The target is a bacterial cytoplasmic protein, or possibly one domain of it: MVIGVCHITLLIHSSSSLKDKRQALKSIMAKVKNRFNASVAEVGAHDLLQRAQIGVAVAGSDAHVVNSVVDKVVSFVEELHLVQVVDHRIEIIHAA

The starting binder is an antibody Fv: VH: QVQLQESGPGLVKPSQTLSLTCSFSGFDLTYKHQYIGWIRQPSGKGLEWLAYINGGDKKDYNPSLKSRLTISKDTSKNQVSLKITSVTAADTAVYFCARRTLKKFDYWGQGTLVTVSS VL: DIQMTQSTSSLSASVGDRVTITCRASQRISKYLAWYQQKPGKAVKLLIYYTDFLASGVPSRFSGSGSGTDYTLTISSLQQEDFATYFCQQYYSDPTTFGQGTKLEIK

The site has a strand region, including target T9, L11, R51 and Q84 through I90, and a helical region running from about H64 to E78. The light chain meets the strands, mostly through CDR-L2. On the heavy chain, CDR-H3 lies along target V85 to R89, while CDR-H1 reaches across to the helix. Numbering is sequential along each chain and follows no antibody scheme. Nothing here comes from experiment: the structures and binding effects are all computed predictions.

## Variant 1: light-chain F53W

With light-chain F53W, computed binding goes down sharply from the baseline, meaning the best design so far, which for now is the starting Fv. This CDR-L2 phenylalanine rests against target T9, L11, R51 and V86, a largely nonpolar patch with a charged edge. The tryptophan variant cannot be placed reliably on the target, so its contacts are unknown. A reasonable inference is that the double ring is too large for the space.

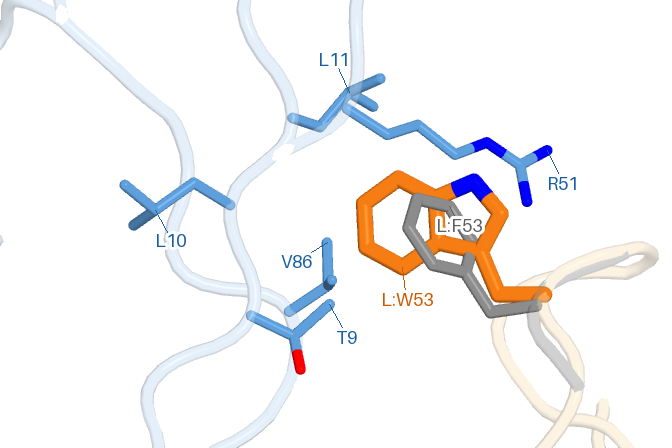
Light-chain F53W is overlaid on the baseline pose near target T9, L11, R51 and V86, with the old side chain gray, the new one orange and target residues blue. The close-ups each come from a single predicted structure, whose polar contacts are dashed; some don't hold up in repeat predictions, and the text doesn't count them.

## Variant 2: light-chain D52M

Light-chain D52M is far inferior by the score. The aspartate, also in CDR-L2, holds target R51 through a salt bridge and a backbone hydrogen bond. Methionine has no charge to offer the arginine, which may be why no dependable binding pose emerges.

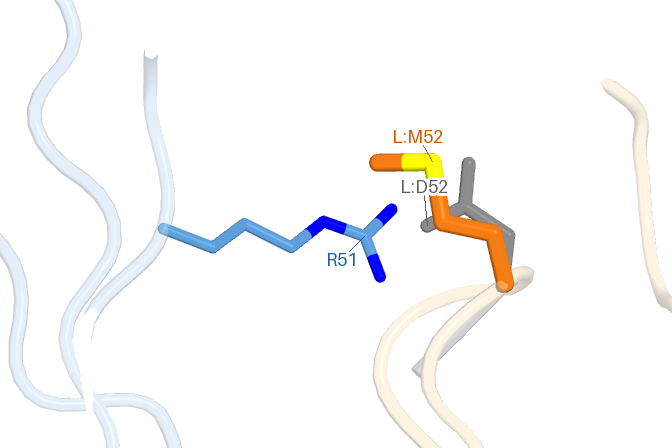
Light-chain D52M is shown on the baseline pose beside target R51.

## Variant 3: light-chain F53Y

The light-chain F53Y mutation sends computed binding steeply down. Tyrosine adds only a hydroxyl to the ring that covers target L11 and V86, yet the pose becomes uncertain. The hydroxyl may lack room, or it may be buried without a hydrogen-bond partner to repay the loss of water.

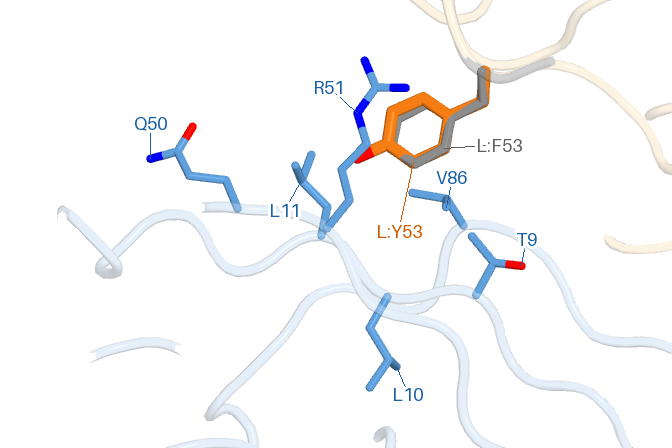
Light-chain F53Y is laid onto the baseline pose among target T9, L11, Q50, R51 and V86.

## Variant 4: light-chain F53E

By the score, light-chain F53E is much inferior to the baseline. Glutamate could in principle pair with target R51, but there is no trustworthy pose to support that. It probably cannot replace a flat, nonpolar ring over target L11 and V86, and it puts a second negative charge next to light-chain D52.

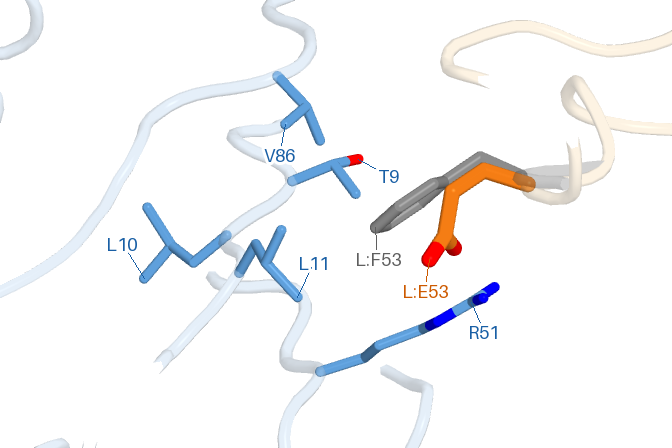
Light-chain F53E appears on the baseline pose with target T9, L11, R51 and V86.

## Variant 5: heavy-chain F27L and R99H, light-chain F53R

When heavy-chain F27L and R99H are combined with light-chain F53R, computed binding goes down a long way. In the baseline, heavy-chain F27 has no steady contact and heavy-chain R99 only grazes target I90. The variant has no reliable pose. Light-chain F53R is the natural suspect, since it removes the ring and brings positive charge near target R51, but the three effects cannot be separated.

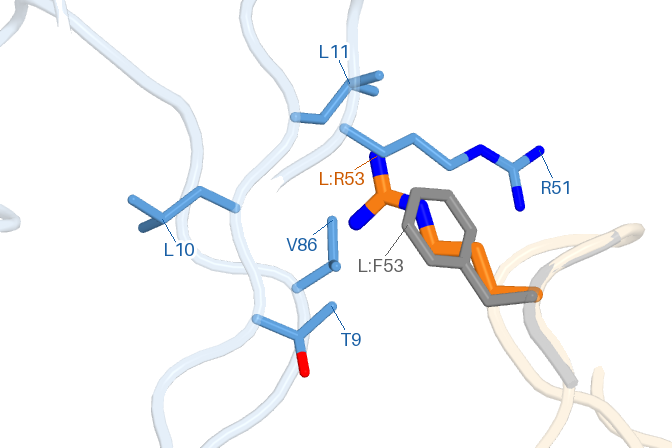
Light-chain F53R is superimposed on the baseline pose near target T9, L11, R51 and V86.

## Variant 6: heavy-chain H33Y, light-chain Y32N and Y50Q

Heavy-chain H33Y with light-chain Y32N and Y50Q gives a variant far inferior by the score. Beforehand, light-chain Y32 hydrogen-bonds to target Q84, light-chain Y50 lies against target L11, Q84 and V86, and heavy-chain H33 just brushes target D71 and S75. Afterward, the placement is unresolved. Shortening two tyrosines plausibly costs reach and packing, though the larger ring near the helix could also contribute.

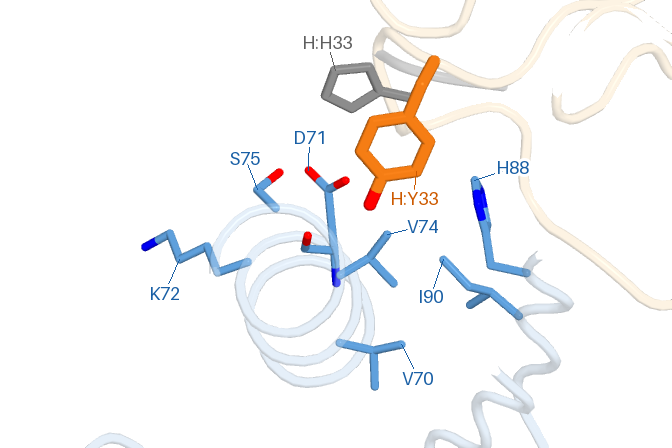
Heavy-chain H33Y is overlaid on the baseline pose near target D71, V74, S75 and H88.

## Variant 7: light-chain D52T

Computed binding goes down heavily with light-chain D52T, and no convincing pose remains. Threonine is small and polar, but it cannot form the salt bridge to target R51. Since methionine fares similarly, the negative charge is probably what matters here.

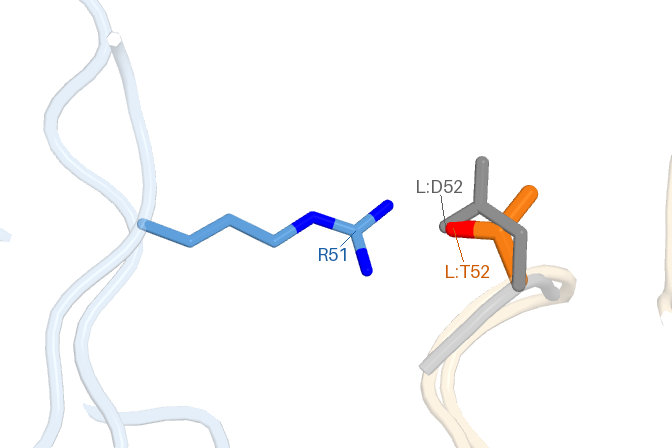
Light-chain D52T is placed on the baseline pose next to target R51.

## Variant 8: light-chain S56W

Light-chain S56W is superior by the score and becomes the baseline. The serine, at the end of CDR-L2, touches target R89 and hydrogen-bonds to it. Tryptophan gives up the bond but keeps the packing, and a broad aromatic face often suits arginine. Contacts also appear in CDR-H1: heavy-chain D28 hydrogen-bonds to target H64, while heavy-chain H33 gains a backbone hydrogen bond with target D71 and touches target V74. Part of the benefit may therefore come from how the whole Fv settles.

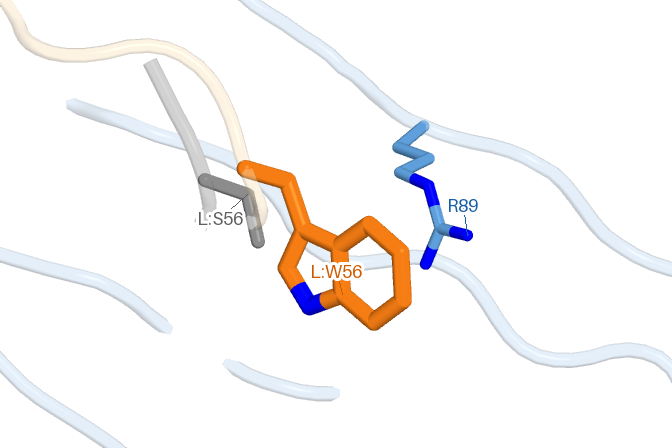
Light-chain S56W is shown with target R89.

## Variant 9: light-chain F53D

On the new baseline, light-chain F53D takes computed binding far down. The ring that covers target T9, L11, R51 and V86 is gone, and the pose is again indeterminate. With both acids and both larger aromatics faring poorly, this patch seems to need phenylalanine's size and nonpolar character together.

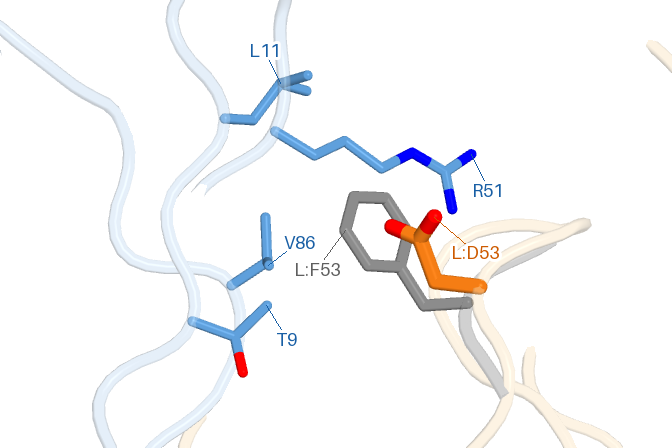
Light-chain F53D is laid over the baseline pose with target T9, L11, R51 and V86.

## Variant 10: heavy-chain Y31N

Heavy-chain Y31N leaves computed binding about level, so the baseline keeps tyrosine. In the current pose, this CDR-H1 ring contacts target N67 and D71, whereas asparagine touches only D71. Heavy-chain T30 gains a hydrogen bond to target N67 as heavy-chain D28 loses its bond to target H64. These changes may roughly cancel, suggesting some tolerance along the helix.

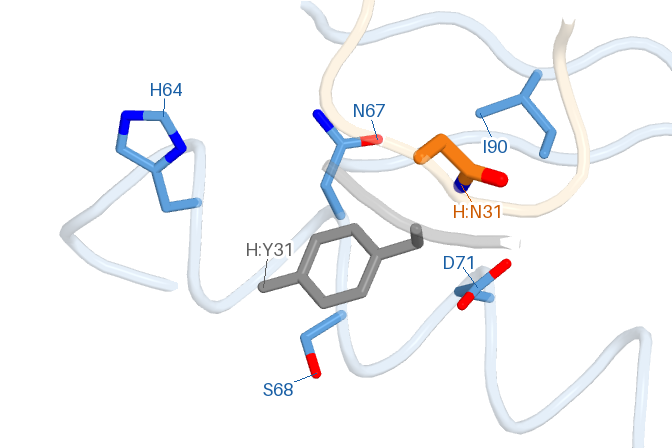
Heavy-chain Y31N is shown near target H64, N67, S68, D71 and I90.

## Variant 11: heavy-chain K104R

Heavy-chain K104R is inferior by the score. At this CDR-H3 position, both side chains hydrogen-bond to the target V86 backbone, lie against target D87 and form a salt bridge with it. The local contacts thus do not explain the drop. Heavy-chain H33 does lose its backbone hydrogen bond with target D71, so the bulkier arginine might shift the fit elsewhere.

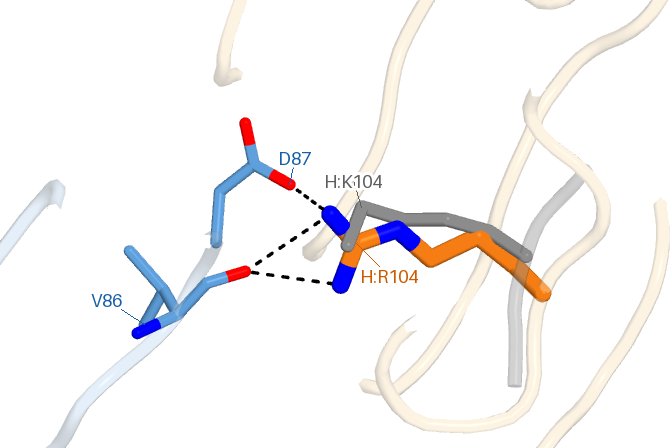
Heavy-chain K104R appears beside target V86 and D87.

## Variant 12: heavy-chain R99N and T101V, light-chain P95S

With heavy-chain R99N and T101V plus light-chain P95S, computed binding goes up, and all three enter the baseline. Heavy-chain R99 by now hydrogen-bonds to the target I90 backbone, while its replacement makes no lasting contact. Heavy-chain V101 sits against target H88 just as threonine does, and light-chain position 95 has no steady contact in either form. Heavy-chain K104 also loses its bond to the target V86 backbone.

The contacts alone do not account for the gain. Valine may offer target H88 a less polar surface of the same size, or the loops may sit more comfortably, but no single mutation can take the credit.

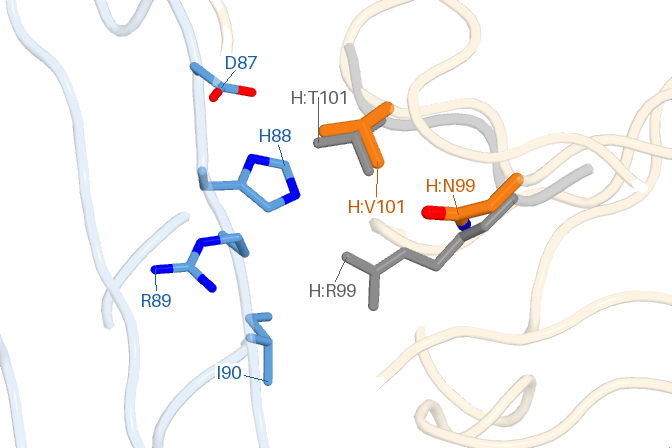
Heavy-chain T101V and R99N are shown along target D87, H88, R89 and I90.

## Variant 13: heavy-chain Y31T, V101T and K104T

Together, heavy-chain Y31T, V101T and K104T are far inferior by the score. In the baseline, heavy-chain Y31 contacts target N67, S68 and D71 and hydrogen-bonds to the target H64 backbone. The valine meets target H88, and the lysine pairs with target D87. No dependable pose survives the mutations. Earlier designs tolerate a smaller residue at heavy-chain 31 and threonine at 101, so the lost charge is a plausible cause, though it is not tested alone.

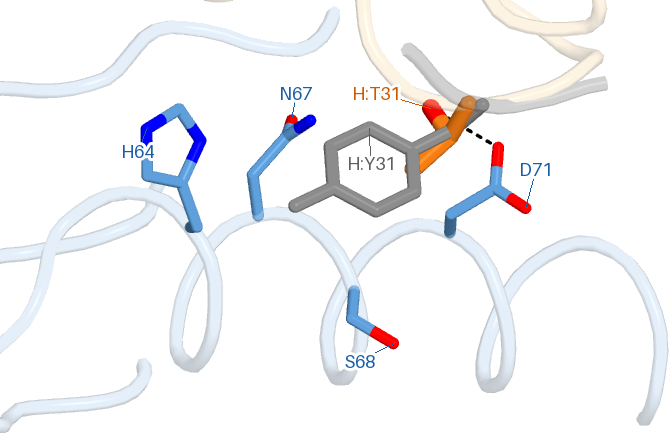
Heavy-chain Y31T is shown with target H64, N67, S68 and D71.

## Variant 14: light-chain W56D

Light-chain W56D is roughly equal by the score, and tryptophan stays in the baseline. Packing against target H7 and R89 is exchanged for a salt bridge with R89. The arginine apparently accepts either an aromatic face or an opposite charge, with similar predicted benefit.

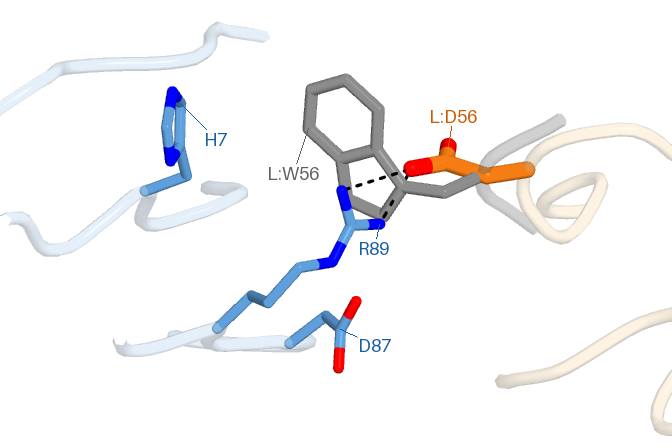
Light-chain W56D appears near target H7, D87 and R89.

## Variant 15: heavy-chain V101L

Computed binding goes down sharply for heavy-chain V101L. Leucine still touches target H88, but heavy-chain H33 loses a hydrogen bond that it makes to target E78 in the baseline. Valine and threonine are both compact and branch close to the backbone. The longer leucine may crowd this spot and displace the nearby CDR-H1, although one lost bond hardly explains so large a drop.

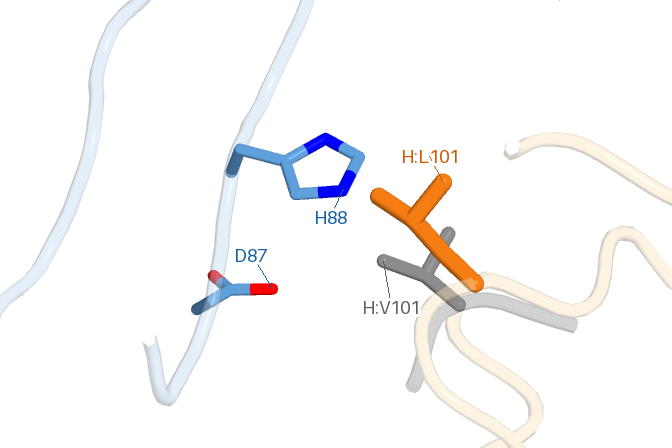
Heavy-chain V101L is shown against target D87 and H88.

## Variant 16: heavy-chain Q34Y

Heavy-chain Q34Y is superior by the score and is carried forward. The CDR-H1 glutamine scarcely reaches target I90. Tyrosine lies against both target H88 and I90 and hydrogen-bonds to their backbone, a good match for a strand that offers side-chain surface alongside available backbone groups. Heavy-chain Y31 also rearranges, giving up its contacts with target H64 and S68 while gaining packing with target V70 and H88 and a hydrogen bond to H88. The improvement probably reflects this fuller coverage between strand and helix.

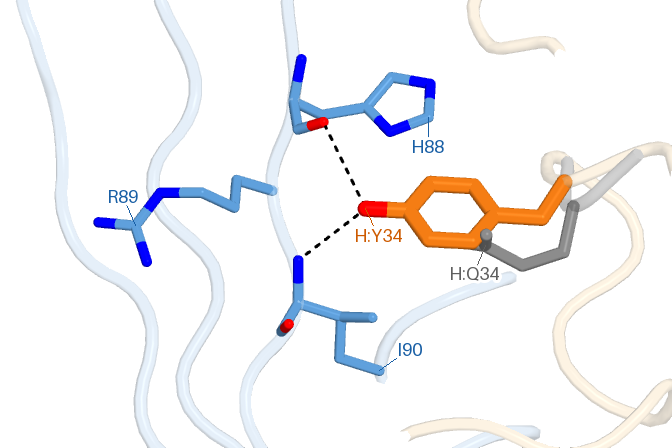
Heavy-chain Q34Y is shown beside target H88, R89 and I90.

## The resulting design

The best design overall is variant 16, which is far superior to the start by the score and has a confidently predicted interface. It carries heavy-chain Q34Y, R99N and T101V with light-chain S56W and P95S.

Its sequence is: VH: QVQLQESGPGLVKPSQTLSLTCSFSGFDLTYKHYYIGWIRQPSGKGLEWLAYINGGDKKDYNPSLKSRLTISKDTSKNQVSLKITSVTAADTAVYFCANRVLKKFDYWGQGTLVTVSS VL: DIQMTQSTSSLSASVGDRVTITCRASQRISKYLAWYQQKPGKAVKLLIYYTDFLAWGVPSRFSGSGSGTDYTLTISSLQQEDFATYFCQQYYSDSTTFGQGTKLEIK

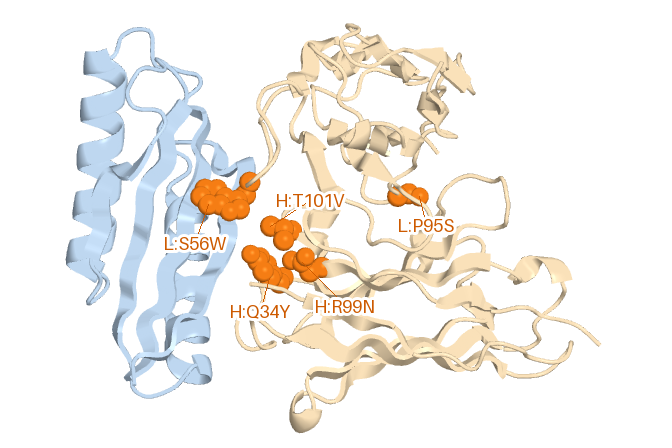
The final complex has the target in pale blue and the binder in pale orange, with side chains that differ from the start as orange spheres.

## What this target wants

On the light chain, the predictions favor phenylalanine at 53 over target L11 and V86, and aspartate at 52 facing target R51. Light-chain Y32 and Y50 look worth keeping around target Q84, although they are only changed in combination. Light-chain 56 allows more choice, with tryptophan or aspartate serving target R89 about equally.

On the heavy chain, the predictions favor tyrosine at 34 against target H88 and I90, a compact residue such as valine at 101, and lysine at 104 opposite target D87. Heavy-chain H33 on the helix and L102 on the strand also carry the modelled interface, though neither is tested alone. Heavy-chain 31 accepts asparagine in an earlier baseline, but its tyrosine is well engaged in the final one.

The predictions argue against adding charge, a hydroxyl or bulk at light-chain 53, neutralizing light-chain 52, or putting leucine at heavy-chain 101 or arginine at heavy-chain 104. At these positions, even mutations that look conservative can bring computed binding down.